Designing a nanobody against a PadR family regulator

The target is a PadR family transcriptional regulator from Gemmatimonadota.

Target sequence: MKPHWFFILLSVSAAPRYGTAIQDDVRELSGGGVRLWPATLYGSIEQLVEQGWLEEVAEDKRPRGISGPERFYRATRAGRLALEREAARLDSLARVARTRLAVGGA

Starting nanobody, numbered sequentially along the chain: EVQLVESGGGLVQPGGSLRLSCAASGFTFRDYAMAWFRQAPGKEREFVAESYRERRKYYGASVVGRFTMSRDDSKNTVYLQMNSLRAEDTAVYYCAAWDVEDPYVSDIYWGQGTLVTVSS

Predicted starting complex, target first:
């Protein structure tokens, strides 16, 4: 999975989010290492929708208390499964790295 | 080697116009997002405009309606047309580029910048 796709899916995993909220979440979740300015953000969203991992939320299903012209997005079932697989892969790689650094760096 | 070379900066009076150019080389131009940023003295670098392929261009709130970004893939060049200039637009303007498939901040290419001064 592309790293910025991981952060987008992670941002929307708890609740539907609109574009600028995803932008802010990606910055925070990546520790400032990934920034998605608008053209890159919406291009990535479009790719994730075409991949079948993200979908636009229908107007009548938007989070309560949030108003405005923003389009909201959520992870599909396939998107959540892809996120879970990637999280497991990253956890496995992190375990290998810590083991090697403990042996090689000792 | 990646190069981004800005040109067109200078001194202009309030209400005037200026056109910036950024010539790019060293990467497959159409696969990269191109952007303009600016940095005024004592301030953080501010997003100005972004262009990627034939998609809608995006602008910072402070410049929307006054600045127009254009992109010429045949010349590997982006432009920033700045109209109705104000003193607040005084800054060093930077061209930036990144691979949309790998949008890490550490992988952004930056030009050296071109100074725009808006003063009466």
């Amino acid at each position: 999975m592309k790293p910025h796709w991981f952060f987008i899916l992670l941002s929307v995993s708890a609740a539907p989010r609109y574009g600028t909220a995803i932008q802010d979440d990606v910055r925070e979740l990546s520790g400032g290492g990934v920034r998605l300015w608008p053209a890159t953000l919406y291009g990535s969203i479009e790719q994730l929708v075409e991949q079948g991992w993200l979908e636009e939320v229908a107007e009548d299903k938007r989070p309560r208390g949030i108003s405005g012209p923003e389009r909201f997005y959520r992870a599909t079932r396939a998107g959540r499964l892809a996120l879970e697989r990637e999280a497991a892969r990253l956890d496995s790689l992190a375990r290998v790295a810590r083991t090697r650094l403990a042996v090689g760096g000792a | 080697e990646v190069q981004l070379v800005e040109s067109g900066g200078g001194l202009v009076q309030p209400g005037g116009s200026l056109r910036l150019s950024c010539a790019a080389s060293g990467f497959t131009f159409r696969d990269y997002a191109m952007a303009w940023f600016r940095q005024a003295p004592g301030k953080e670098r501010e997003f100005v405009a972004e262009s990627y392929r034939e998609r809608r261009k995006y602008y910072g709130a402070s410049v929307v309606g006054r600045f127009t970004m254009s992109r010429d893939d045949s010349k590997n060049t982006v432009y920033l047309q700045m109209n109705s200039l104000r003193a607040e637009d005084t800054a060093v303007y930077y061209c930036a580029a990144w691979d949309v498939e790998d949008p890490y901040v550490s992988d952004i290419y930056w030009g050296q910048g071109t100074l725009v001064t808006v003063s009466s």

Every structure and binding effect described here is a computed prediction, not a measurement.

We begin with V105L, which is predicted to weaken binding greatly. In the starting design, Val105 of the nanobody's CDR3 lies against Gly33 and Arg35 in a target loop, and its backbone hydrogen-bonds to that of Gly33. With leucine, no reliable binding pose emerges. Leucine is also hydrophobic, but it reaches farther and may not fit where the two backbones come so close. The starting design remains the current lead.

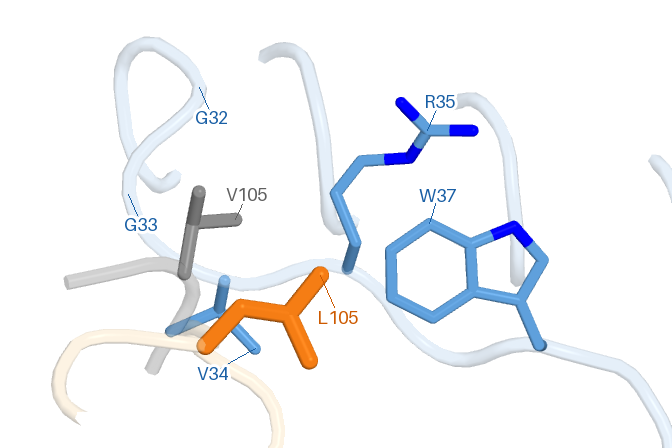
V105L, overlaid on the earlier pose, with the old side chain in gray, the new one in orange and target residues Gly32 to Arg35 and Trp37 in blue. Throughout, dashed lines are the polar contacts of just the one model drawn; a bond that most other predictions lack is treated as absent in the text.

With Y58W + I108L, the modelled interface deteriorates sharply. The binder's Tyr58, in CDR2, rests on the target's helical Pro38, Ala39 and Tyr42, while Ile108 in CDR3 only grazes target Trp37. The variant cannot be placed with confidence. A bulkier ring could crowd the helix, though the two mutations cannot be judged separately.

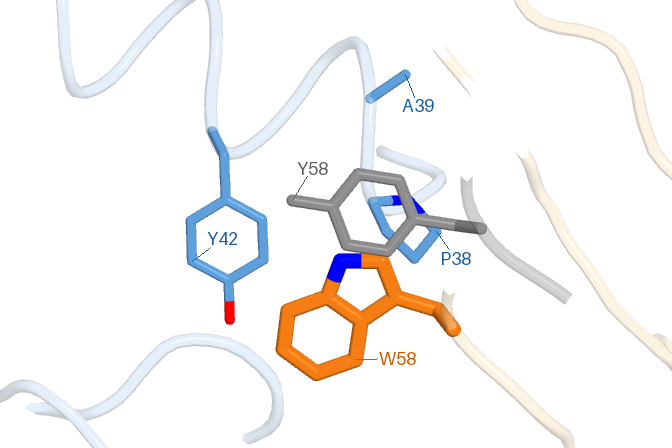
Y58W beside target Pro38, Ala39 and Tyr42.

K57P leaves the score essentially unchanged. Neither lysine nor proline at this CDR2 position keeps up a contact with the target, so the lost charge and stiffer backbone appear to matter little. We keep the current lead.

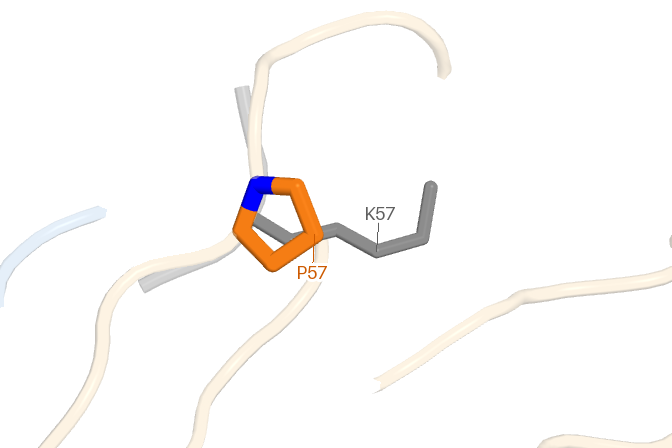
K57P, with no target residue near enough to be drawn.

The variant A33V + W98M is inferior by the score. Ala33 in the binder's CDR1 only brushes target Thr40, whereas Trp98 in CDR3 packs against target Trp37 and hydrogen-bonds to Thr40. The new pose is uncertain. Methionine gives up a flat aromatic face and valine adds bulk near the helix, so either could be responsible.

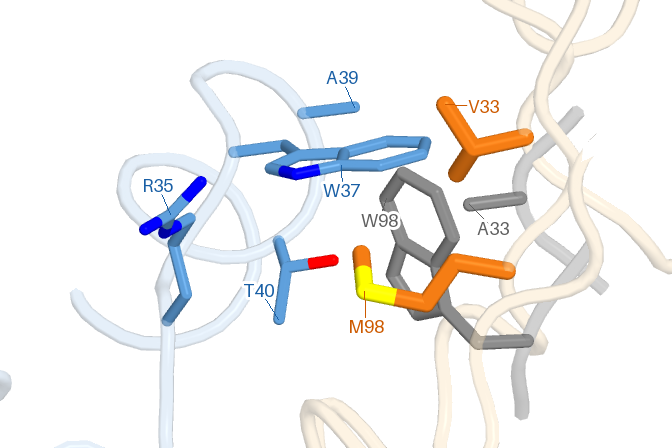
A33V + W98M near target Arg35, Trp37, Ala39 and Thr40.

Next is E50M, and predicted binding weakens substantially. The binder's Glu50, in CDR2, lies against target Trp37 and Ala39 and forms hydrogen bonds with the backbone of Ala39 and Thr40 and with the Thr40 side chain. This is the beginning of a helix, where backbone NH groups lack their usual partners and a carboxylate can cap them. Methionine is a poor substitute in that role, which may be why no convincing pose is found.

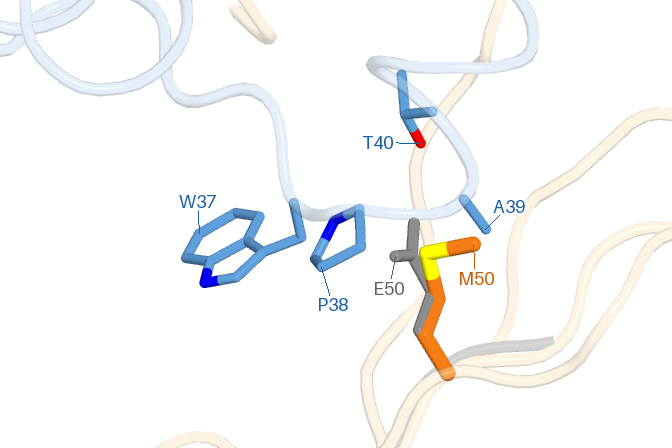
E50M, overlaid on the earlier pose, with target Trp37, Pro38, Ala39 and Thr40.

E50L + V100N is also far inferior by the score, and has no dependable pose. Leucine cannot accept the hydrogen bonds that Glu50 does. In CDR3, asparagine puts a polar group where the binder's Val100 only skims target His4 and Thr40. Losing the helix cap is a plausible cause, but the asparagine may contribute.

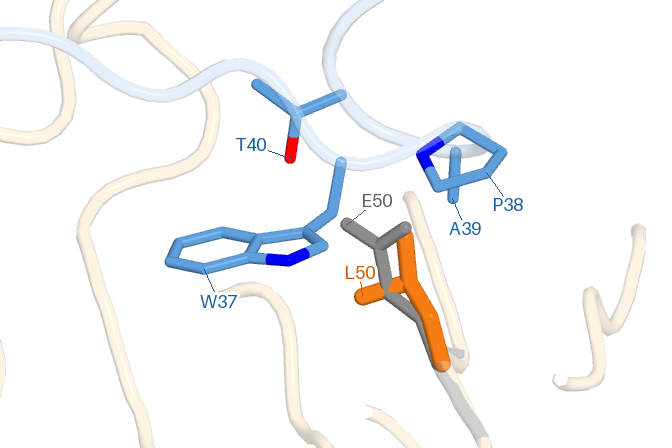
E50L, overlaid on the earlier pose, with target residues Trp37 to Thr40.

For W98Y + P103G, the prediction is much weaker binding. Both mutations are in CDR3, where Trp98 meets target Trp37 and Thr40, and Pro103 sits against target His4 and Leu36. Tyrosine keeps an aromatic ring, while glycine removes the proline ring and frees the backbone. With no trustworthy pose, we cannot assign the loss to either change.

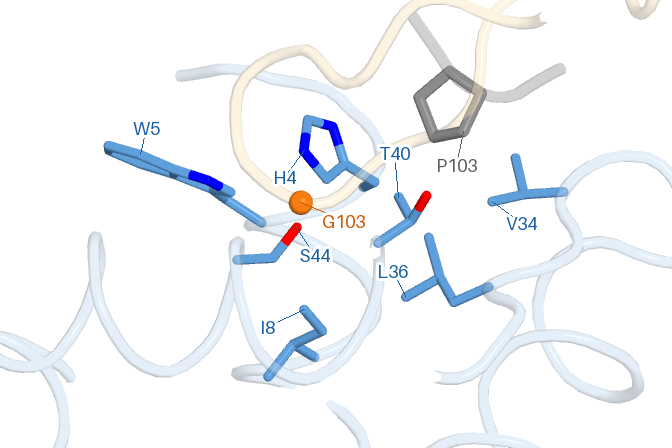
P103G, overlaid on the earlier pose, among target residues including His4, Val34, Leu36 and Thr40.

W98P on its own makes the modelled interface deteriorate severely, leaving no well-defined pose. Proline has no aromatic face for target Trp37 and no donor for Thr40, and it restricts the backbone near the base of CDR3. Together with the methionine variant, this suggests that binder position 98 needs an aromatic ring.

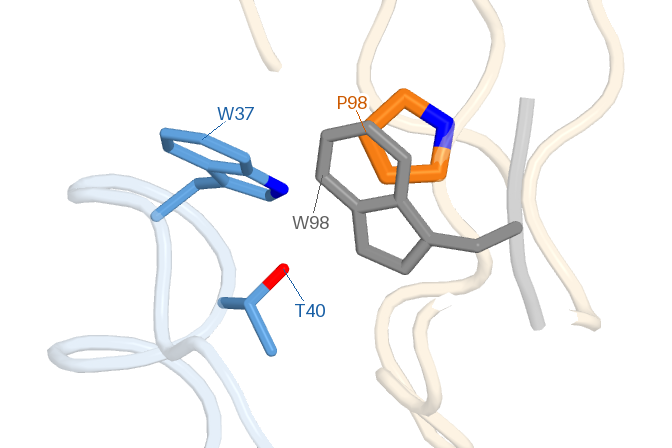
W98P next to target Trp37 and Thr40.

Now take V100I + Y104W, which is predicted to strengthen binding. Where the binder's Val100 hardly reached the target, Ile100 packs against Thr40. Farther along CDR3, Trp104 keeps the tyrosine's contacts with target Pro3 and Val34 and adds Gly33. Each side chain grows while retaining its character, and probably fills spare room, although we cannot divide the credit. This variant becomes the current lead.

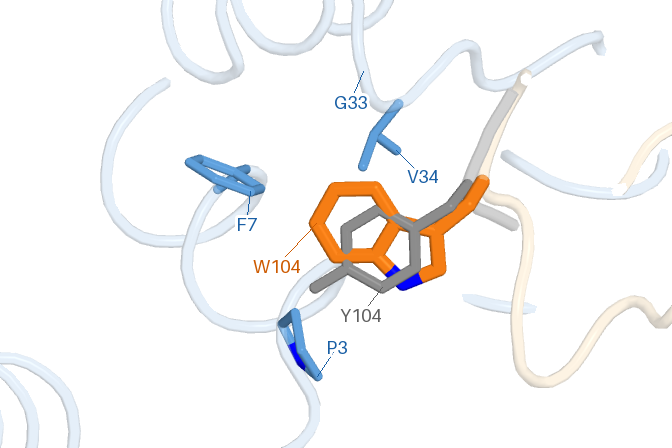
Y104W with target Pro3, Phe7, Gly33 and Val34.

On this lead, P103G is far inferior by the score. The binder's Pro103 here touches target His4, Leu36 and Thr40, and with glycine the pose becomes unreliable. In this arrangement of CDR3, the loop seems to depend on the proline's packing, its rigidity or both.

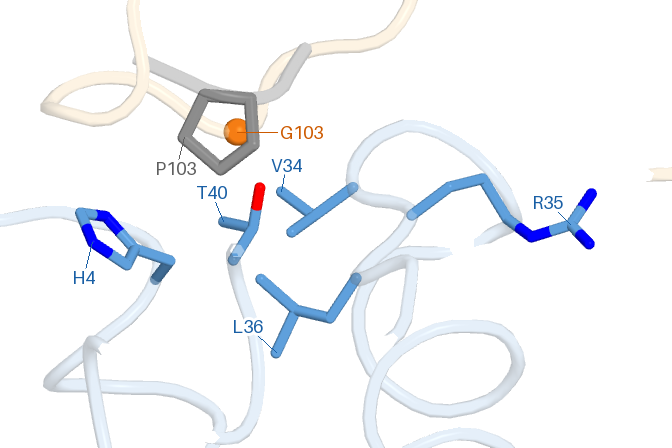
P103G with target His4, Val34, Arg35, Leu36 and Thr40.

Y58H + P103V is predicted to weaken binding markedly, and gives no credible pose. Histidine offers a smaller, more polar ring than the binder's Tyr58 to target Pro38, Ala39 and Tyr42. Valine keeps some nonpolar bulk for target His4, Leu36 and Thr40, but its branched shape may suit the loop poorly. Either mutation could account for the result.

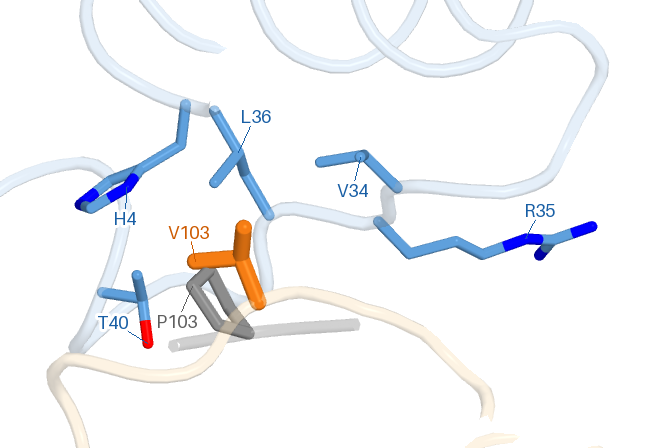
P103V near target His4, Val34, Arg35, Leu36 and Thr40.

The modelled interface deteriorates badly with E50M + W98Y, for which no pose can be trusted. The mutations replace the binder's hydrogen-bond partners for target Thr40, both of which also lie against Trp37. Since E50M alone was very damaging in the starting design, this result says little about tyrosine at position 98.

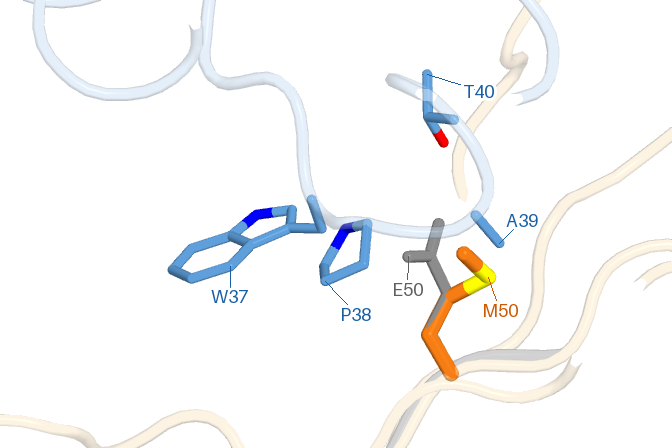
E50M, overlaid on the earlier pose, facing target Trp37, Pro38, Ala39 and Thr40.

P103I + W104S comes out far inferior by the score. Isoleucine puts a larger, branched group where the binder's Pro103 meets target His4, Leu36 and Thr40. Serine removes the broad ring with which Trp104 covers target Pro3, Gly33 and Val34. The pose is again uncertain, and both a distorted loop and lost nonpolar packing are reasonable explanations.

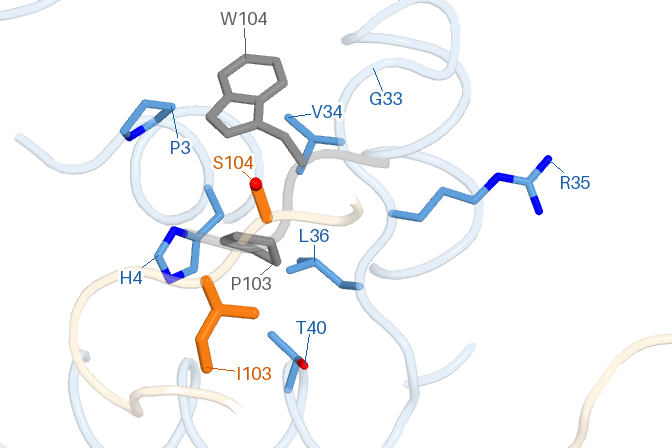
P103I + W104S with target Pro3, His4, Gly33 to Leu36 and Thr40.

When E50L is made alone, predicted binding weakens drastically and no clear pose remains. So leucine is harmful even without V100N. Two hydrophobic replacements for the binder's Glu50 have now fared alike, which suggests that the target helix at Ala39 and Thr40 needs a hydrogen-bond acceptor more than it needs extra nonpolar surface.

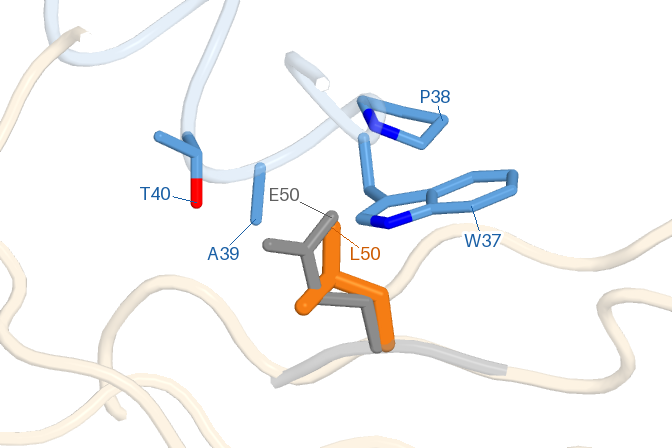
E50L, overlaid on the earlier pose, beside target residues Trp37 to Thr40.

With W98Y + D102S, the modelled interface improves. The binder's Tyr98 still packs against target Trp37, though the hydrogen bond to Thr40 is gone. Position 102 in CDR3 has no persistent target contact as either aspartate or serine. Around them, the interface shifts. The binder's Glu50 loses its packing on Trp37 and its hydrogen bonds to Thr40, but keeps its bond to the Ala39 backbone and now touches Pro38. Binder Tyr52 and Ile100 both gain contact with Ala39.

The smaller ring may let the helix settle differently, or serine may reshape the loop; this pair does not tell us which. It does show that the hydrogen bonds to Thr40 are dispensable in this setting. Both mutations pass into the current lead.

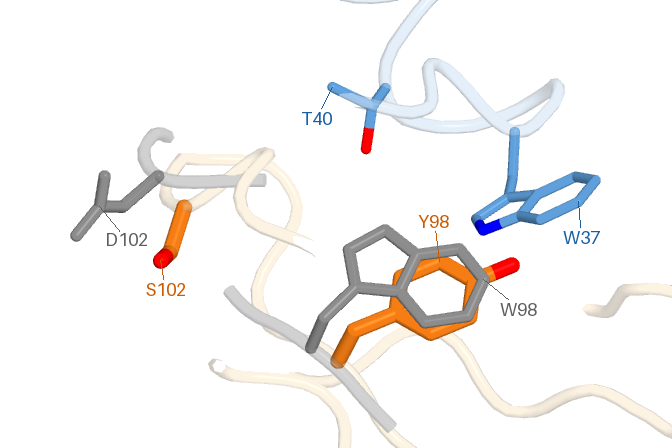
W98Y + D102S with target Trp37 and Thr40.

We return to P103G, and this time it is predicted to strengthen binding. In the current lead, the binder's Pro103 sits differently than before: it touches target His4 and Val34, and its backbone hydrogen-bonds to that of Arg35. Glycine gives up the packing but keeps the hydrogen bond, and neighbouring Trp104 regains contact with target Gly33. Perhaps, once the backbone is held this way, the ring is unnecessary and glycine lets the loop lie closer. The same mutation was very harmful before W98Y + D102S, so its effect depends on the surrounding sequence. We carry it forward.

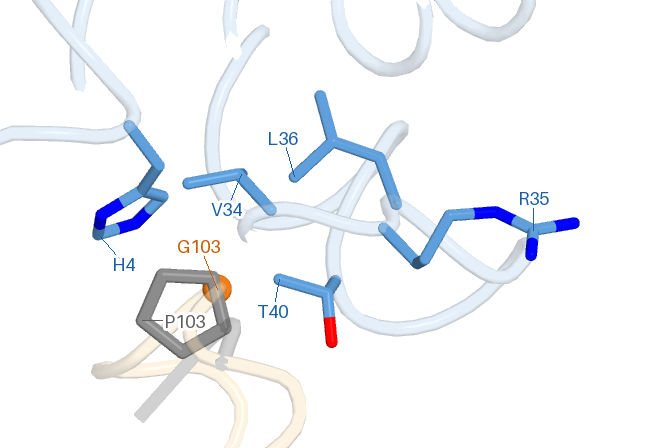
P103G in the lead carrying Tyr98 and Ser102, with target His4, Val34, Arg35, Leu36 and Thr40.

The best design overall therefore carries W98Y + V100I + D102S + P103G + Y104W, all in CDR3. It is far superior to the start by the score, and its interface is predicted with moderate confidence.

Final sequence: EVQLVESGGGLVQPGGSLRLSCAASGFTFRDYAMAWFRQAPGKEREFVAESYRERRKYYGASVVGRFTMSRDDSKNTVYLQMNSLRAEDTAVYYCAAYDIESGWVSDIYWGQGTLVTVSS

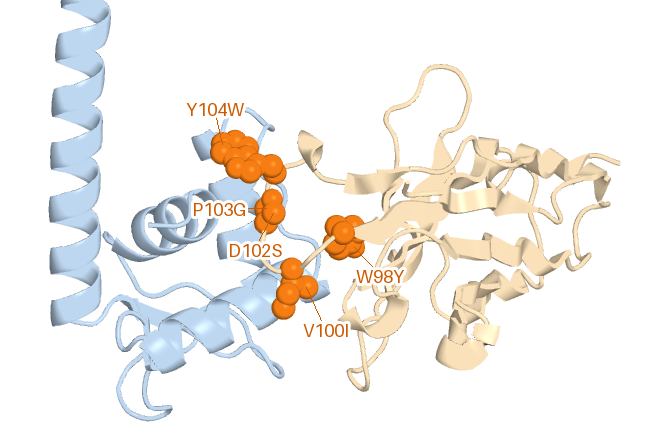
The final complex, with the target in pale blue, the binder in pale orange and the side chains that differ from the start as orange spheres.

So what does this target want from a binder? The predictions favor aromatic side chains around its Trp37 and Pro38, supplied by framework Phe37 and Phe47 and by Tyr98 and Tyr58, the last also reaching target Tyr42. They favor glutamate at binder position 50 to hydrogen-bond with the Ala39 backbone, with Tyr52 and Ile100 packing nearby. Binder Arg55 forms a salt bridge with target Glu46, while Glu101 forms one with Lys2 and hydrogen-bonds to Gln47. Those charged residues and the framework phenylalanines were never mutated, so their importance is inferred from contacts alone.

Along the target loop from Gly33 to Arg35, the predictions favor backbone hydrogen bonds from binder positions 103 and 105, with a compact valine at 105 and a large aromatic at 104 covering target Pro3, Gly33 and Val34. Glycine at 103 is favored only in the design with both Tyr98 and Ser102; before that pair, proline is preferred. The changes to avoid are hydrophobic replacements for Glu50, leucine at 105 and proline at 98. Methionine at 98, tryptophan or histidine at 58, branched residues at 103 and serine at 104 also look unfavorable, though each was tried only alongside another mutation.